# Tuning a minibinder against a bacterial DUF4936 protein

The target is a bacterial DUF4936 domain-containing protein, and the sequence used here may be just one domain of it: MLTVFIEYKLDTEKRSHALQLLASMAERMEALGAHQYRLMEGLDQPGLFVETFEVETVQIYEDIKANRLADQDFCDCISGGATKLHVWAFRPVELG

Its binding site consists of two largely helical stretches and adjoining loop residues. One stretch mixes a small hydrophobic patch with charged side chains, while the other is polar and rich in aspartate.

The starting design is an arginine-rich minibinder of 93 residues that meets this site mainly with its strands: QVVRRFRNVEPLARRLLPGVASYRRIVRRVRRFVRRAQRELAARSAAEGDPGARWRPIEIFARRRGDRLAVAVQYESTRGRRAWRNRVVRLDQ

Folding the sequences together gives this model.
């Protein structure tokens, strides 16, 4: 199980449209194989957003990353565009 | 975990809704969503100064978990732009 994080800053003037798209992003991530989707905005950084969810395989992660980076409707709402959509995946670390 | 990919809505019932008594209603709701989202994309393109842009669904992703059917539709415009519209449909309604 991998945990995925997606981070970006929304263009202030396009925030309303981005939030409309984000209102159903949980459904999209679920349809693409994700679990436990959460959407959060920076406590001290208005307009900075983090999405997090879990995926079972690297292939699901890579497919979601490619699909998110190619989503021009959403990425046009990001300050700096698609190159500022940061996507990472993390493995759990086992501790005693 | 079974993410299914479709080119159109019609095969969805056979692959994801076996044993669902209301499957025709569910397929109709998904089809209506796909068409409504297509119209919304066209309206948005027109509002952004490109009323000639046409949008078409190019792929439907769906995944069933119990009574939830999650659907994500990828569209492509005649300008080569891509967009997504998504919905959950409850199977017990």
């Amino acid at each position: 199980m991998l945990t995925v994080f997606i981070e970006y800053k929304l263009d202030t003037e396009k925030r309303s449209h981005a939030l409309q798209l984000l209102a159903s992003m949980a459904e999209r991530m679920e349809a693409l194989g994700a679990h436990q989707y959460r959407l959060m905005e920076g406590l001290d950084q208005p307009g900075l957003f983090v999405e997090t969810f879990e995926v079972e395989t690297v292939q699901i992660y890579e497919d979601i990353k490619a699909n998110r980076l190619a989503d021009q409707d959403f990425c046009d709402c990001i300050s700096g565009g698609a190159t500022k959509l940061h996507v990472w995946a993390f493995r759990p670390v086992e501790l005693g | 975990q079974v993410v299914r990919r479709f080119r159109n809505v019609e095969p969805l019932a056979r692959r994801l809704l076996p044993g669902v008594a209301s499957y025709r209603r569910i397929v109709r709701r998904v089809r209506r969503f796909v068409r409504r989202a297509q119209r919304e994309l066209a309206a948005r393109s027109a509002a952004e100064g490109d009323p000639g842009a046409r949008w078409r669904p190019i792929e439907i992703f769906a995944r069933r978990r119990g009574d939830r059917l999650a659907v994500a539709v990828q569209y492509e415009s005649t300008r080569g732009r891509r967009a997504w519209r998504n919905r959950v449909v409850r199977l017990d309604q």

All structures and outcomes here are computed rather than measured, with each change in binding reflecting how a structure prediction model rates that variant's interface. Each trial makes one swap in the incumbent, the best design so far, and is compared with it.

## Strand 4 and the neighbouring helix

Trial 1 makes the swap Asn86Ala, which is predicted to improve binding greatly. On binder strand 4, Asn86 hydrogen-bonds to target Ser24 and rests against target Glu27 and Arg28. Alanine keeps the packing but gives up the hydrogen bond, and a backbone-to-backbone bond between binder Arg82 and target Gln72 also disappears. A small methyl group may fit here better than an amide, whose hydrogen bond need not repay the cost of shedding water. This variant becomes the incumbent.

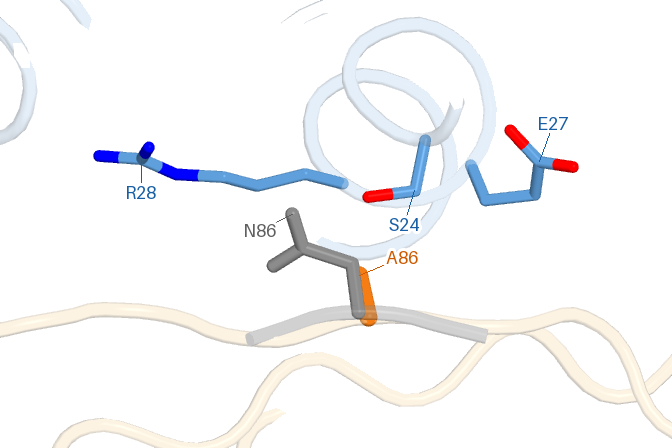
Asn86Ala, with the old side chain in gray, the new one in orange, and target Ser24, Glu27 and Arg28 in blue. Throughout, dashed lines are the polar contacts of just the one model drawn; the text counts only contacts that most of the models share.

In trial 2, Trp84Tyr is expected to reduce affinity. Tyrosine touches the same target residues as tryptophan: Arg28, Asn67 and Asp71. Binder Arg82 regains its backbone pairing with target Gln72, while binder Arg63 loses a hydrogen bond to the backbone of target Glu30. The hydroxyl-tipped ring may suit this spot less well, and the swap is dropped.

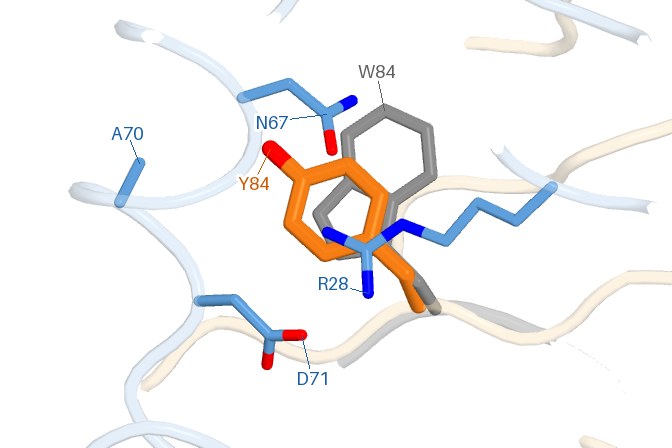
Trp84Tyr beside target Arg28, Asn67, Ala70 and Asp71.

Ala83Met, in trial 3, is predicted to be severely damaging. Methionine still lies against target Asp73, but contacts shift widely. Binder Arg65 reaches target His35 and binder Arg81 gains a salt bridge to Asp73, whereas binder Val3, Arg44 and Arg63 lose contacts with target Ala31, His17 and Glu30, respectively. Such scattered changes suggest that the longer side chain pushes the binder out of position. Alanine stays.

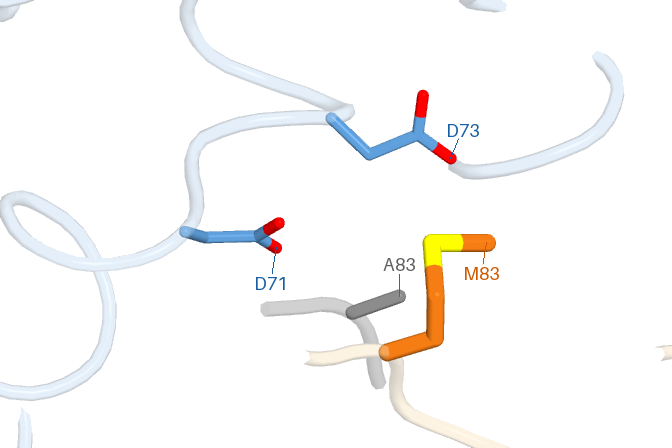
Ala83Met with target Asp71 and Asp73.

Trial 4 tries Arg81Leu, a swap predicted to be tolerated. The arginine's salt bridge to target Asp76 is lost, and leucine finds no lasting partner. Binder Arg82 also loses its hydrogen bond to target Gln72, and binder Ala83 its contact with target Asp73. The salt bridge seems dispensable, but with nothing gained the incumbent stands.

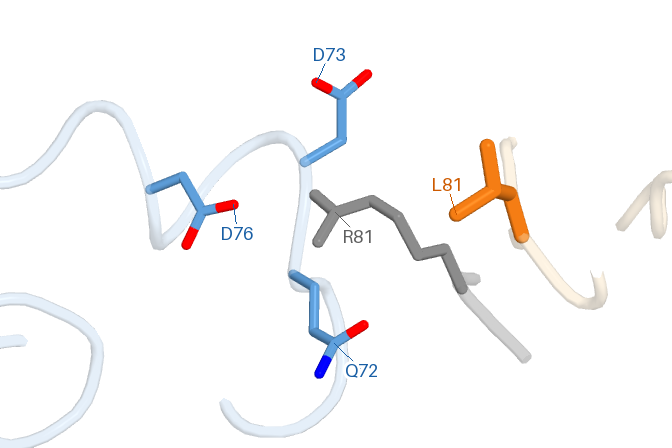
Arg81Leu near target Gln72, Asp73 and Asp76.

Trial 5 brings Arg44Lys to binder helix 2 and is predicted to impair binding. Both side chains lie against target His17 and form a salt bridge with target Asp73. Lysine adds packing against Asp73 but lacks the hydrogen bond to His17. Arginine is kept, its advantage probably being a broad guanidinium group that can bond to both partners at once.

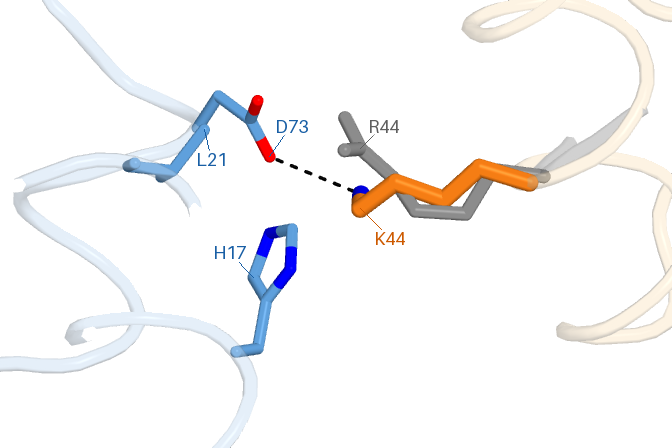
Arg44Lys with target His17, Leu21 and Asp73.

Reduced affinity is expected from Arg82Tyr in trial 6. This strand 4 residue bonds to target Gln72 through its backbone, which tyrosine does too. The contact that goes is a distant one, between binder Val3 and target Ala31, so the local contacts do not explain the result. The incumbent is unchanged.

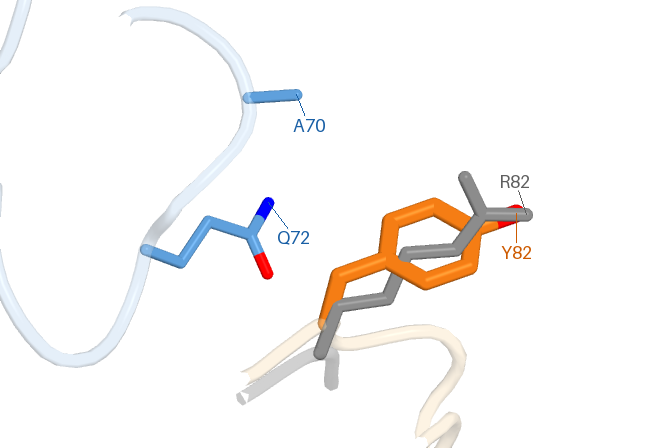
Arg82Tyr next to target Ala70 and Gln72.

Trial 7, Trp84Met, is expected to enhance affinity by a large margin. Methionine holds on to target Arg28 and Asn67 and lets go of target Asp71, and binder Arg82 recovers its backbone pairing with target Gln72. That pairing also returns with tyrosine at position 84, so it is unlikely to be the whole explanation. More plausibly, a slim, flexible, nonpolar chain settles here better than either aromatic ring. The new incumbent carries Met84 and Ala86.

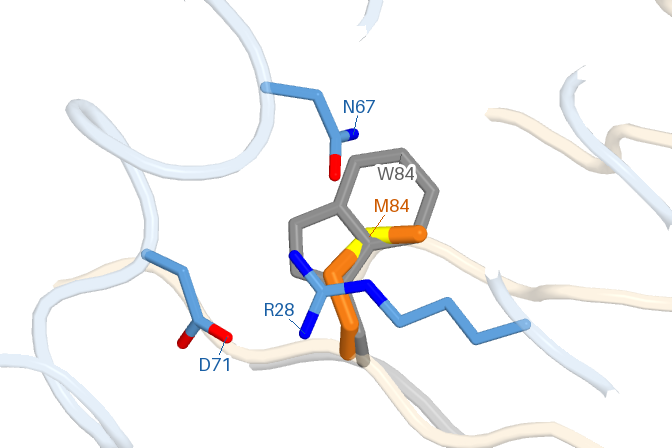
Trp84Met among target Arg28, Asn67 and Asp71.

## The sheet face and its charged rim

In trial 8, Ala70Leu on binder strand 3 is predicted to be damaging. Like alanine, leucine sits against target Glu30 and Ala31. Binder Arg65 gains a salt bridge to Glu30 and binder Met84 reaches target Asp71, but binder Arg63 comes away from target Gly33. The sheet may lie too close to the target helix here to accept extra bulk, and the swap is discarded.

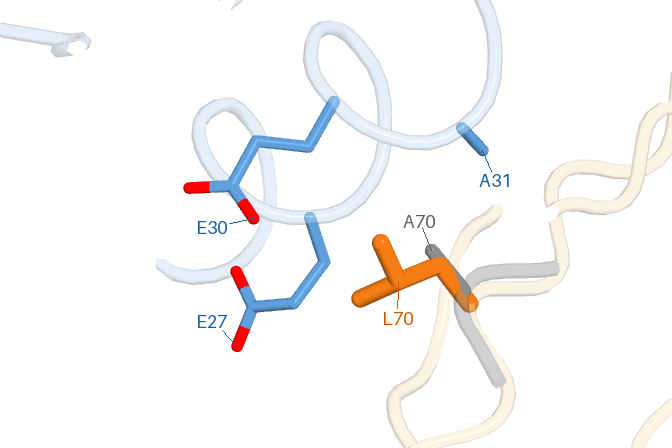
Ala70Leu facing target Glu27, Glu30 and Ala31.

Trial 9 makes Phe61Met on binder strand 2, with little predicted effect on binding. Either side chain contacts target Leu32, which suggests that this hydrophobic contact does not require a ring. The incumbent keeps phenylalanine.

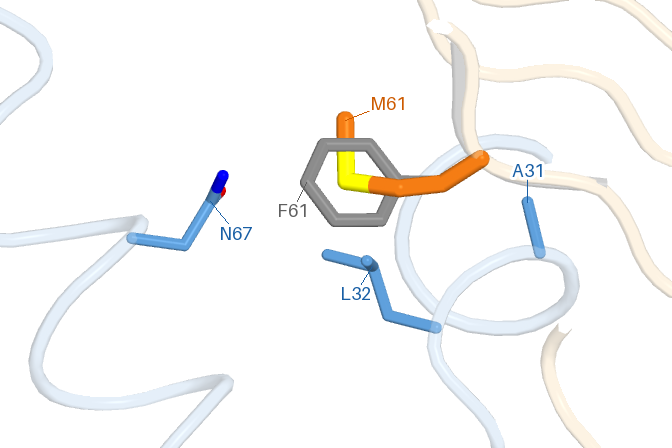
Phe61Met with target Ala31, Leu32 and Asn67.

Arg65Met, on the same strand, is predicted to be tolerated in trial 10. In the incumbent, the arginine only grazes target Glu30 and His35, while methionine rests against Glu30. Trading a marginal charged contact for modest packing appears to be an even exchange, and it is not carried forward.

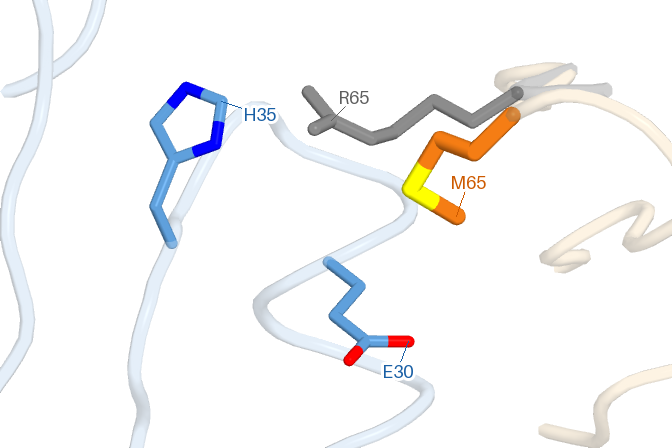
Arg65Met near target Glu30 and His35.

With Phe61Tyr in trial 11, affinity is expected to stay about level. The ring still meets target Leu32, and the added hydroxyl finds no hydrogen-bond partner on the target. Phe61 remains, although all three side chains seem to offer enough nonpolar surface.

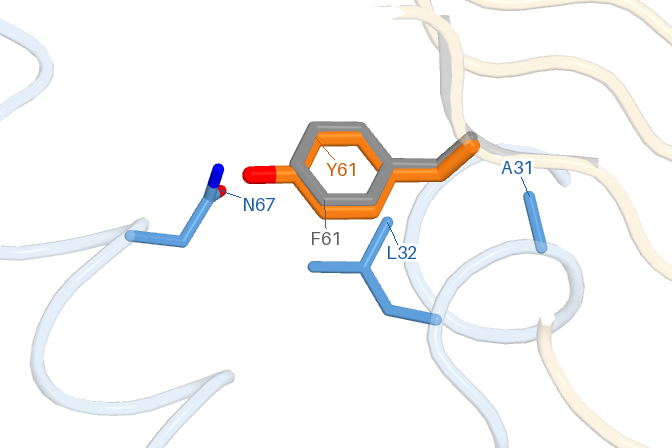
Phe61Tyr alongside target Ala31, Leu32 and Asn67.

Trial 12 returns to strand 4 with Arg81Tyr, which is predicted to impair binding. The salt bridge to target Asp76 gives way to packing against target Gln72. Leucine loses the same bridge without a predicted penalty, albeit in an earlier incumbent, so the bulky ring may be more to blame than the missing charge. Arginine is retained.

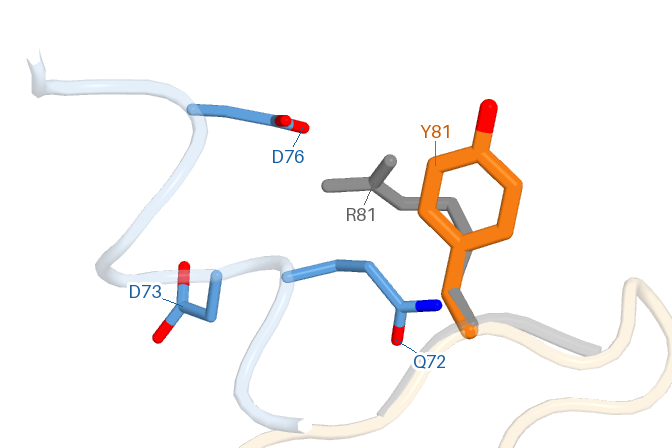
Arg81Tyr with target Gln72, Asp73 and Asp76.

Ala72Leu, on binder strand 3, is expected to reduce affinity in trial 13. Alanine touches target Arg28. Leucine extends that contact to target Leu32, and binder Met84 picks up target Asp71. The added contact may amount to crowding, since binder Met84 and Ala86 already lean on Arg28. The incumbent holds.

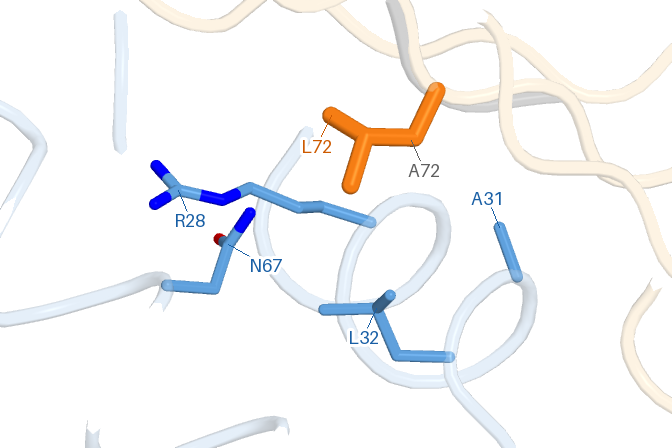
Ala72Leu amid target Arg28, Ala31, Leu32 and Asn67.

For Ala70Lys, in trial 14, the prediction is impaired binding. Lysine keeps the contact with target Ala31 and forms a salt bridge with target Glu30, but binder Arg68 loses its own bridge to that glutamate, so one ion pair merely replaces another. With leucine also disfavored, size is a likely common cause, and binder Ala70 stays.

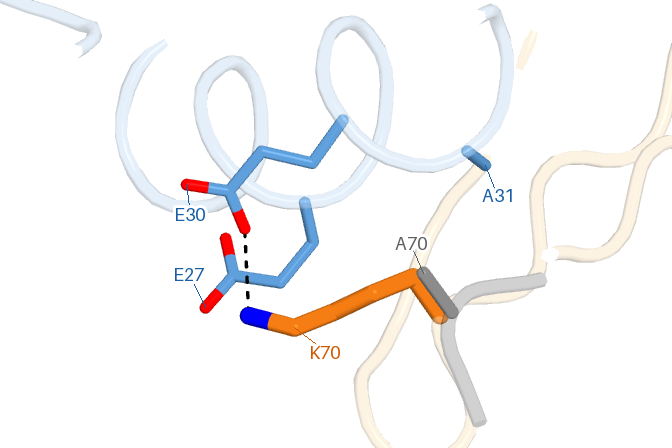
Ala70Lys opposite target Glu27, Glu30 and Ala31.

## The N-terminal loop and the contacting strands

Trial 15 introduces Val2Pro, which is predicted to be advantageous. Neither residue makes lasting contact with the target from this loop, so contacts do not account for the gain. Proline restricts the backbone and might steady neighbouring binder Val3 against target Ala31 and Leu32. Pro2 joins Met84 and Ala86 in the incumbent.

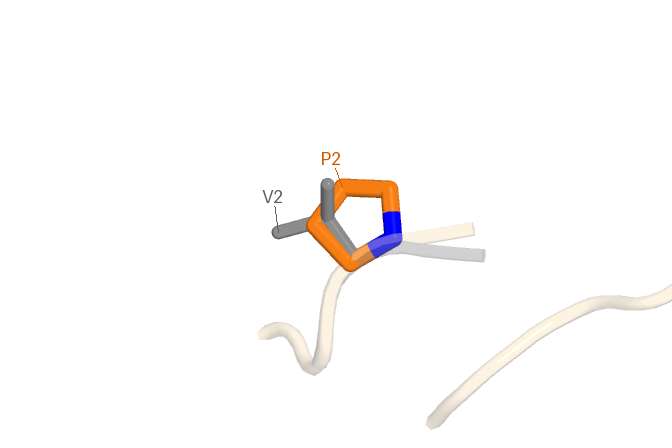
Val2Pro, with no target residue near enough to be drawn.

In trial 16, Ala83Ile is expected to reduce affinity sharply. Alanine nestles against target Asp73, whereas isoleucine hardly makes contact. Binder Arg44 loses both its hydrogen bond and its packing with target His17, and binder Ala72 parts from target Arg28. As with methionine, a larger side chain seems to unseat other parts of the interface, and the swap is rejected.

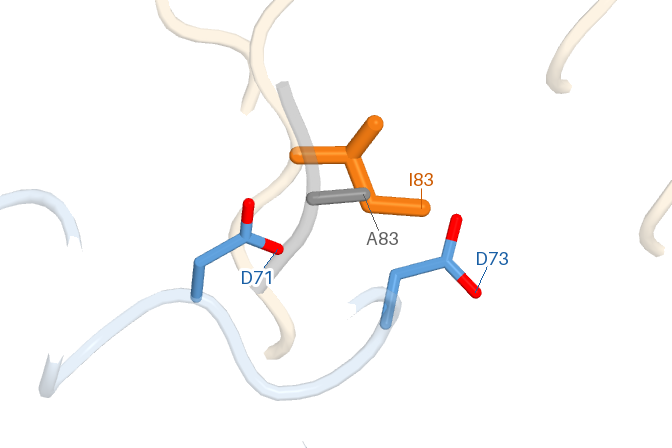
Ala83Ile beside target Asp71 and Asp73.

Trial 17 repeats Arg82Tyr, and this time it is predicted to be tolerated. Both residues make the same backbone hydrogen bonds to target Gln72 and Asp73. The incumbent has acquired Met84 and Pro2 since trial 6, so the swap's effect appears to depend on its surroundings, though neither change can be singled out. Arg82 is kept.

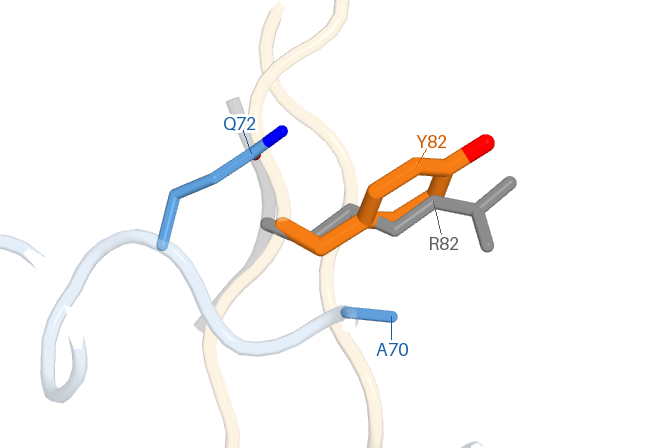
Arg82Tyr with target Ala70 and Gln72.

Ala62Gly, on binder strand 2, is predicted to be neutral in trial 18. Alanine and glycine each only brush target Ala31, so the methyl group probably contributes little to the interface. The incumbent is retained.

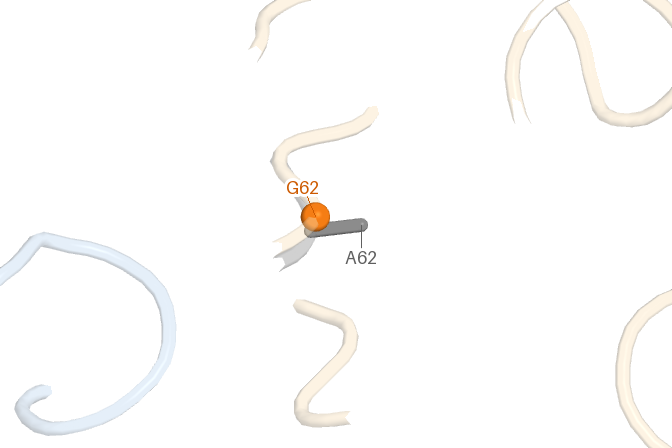
Ala62Gly, shown without target residues because none lies close enough.

## The interface as a whole

The best design carries Val2Pro, Trp84Met and Asn86Ala, and is predicted to bind far better than the starting design, with a confidently modelled interface: QPVRRFRNVEPLARRLLPGVASYRRIVRRVRRFVRRAQRELAARSAAEGDPGARWRPIEIFARRRGDRLAVAVQYESTRGRRAMRARVVRLDQ

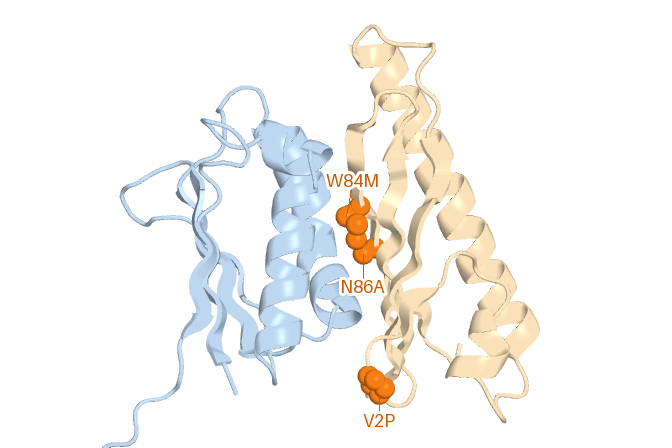
The whole final complex, with the target in pale blue, the binder in pale orange and the side chains that differ from the start as orange spheres.

The predictions favor a close-fitting sheet with small side chains where it meets the target. The largest gains come on binder strand 4, from alanine at 86 against target Glu27 and Arg28, and from flexible methionine at 84 against target Arg28 and Asn67. Alanine is also preferred at binder positions 70, 72 and especially 83. Next to it, position 82 holds target Gln72 and Asp73 through its backbone.

Around this core, the predictions favor arginine at binder position 44, linking target His17 and Asp73, and proline at 2. Binder Val3 and position 61 cover target Leu32, with phenylalanine, methionine and tyrosine serving about equally at 61. Binder Arg63, Arg68 and Arg85 supply polar contacts and Val88 adds packing, but none is tested by a swap. The charges at binder positions 65 and 81 appear optional.

The changes to avoid, on these predictions, are added bulk at binder positions 70, 72 and 83, aromatic rings at 84, tyrosine at 81 and lysine at 44. Tyrosine at 82 is neutral at best. Against this target, a snug modelled fit seems to count for more than an extra contact.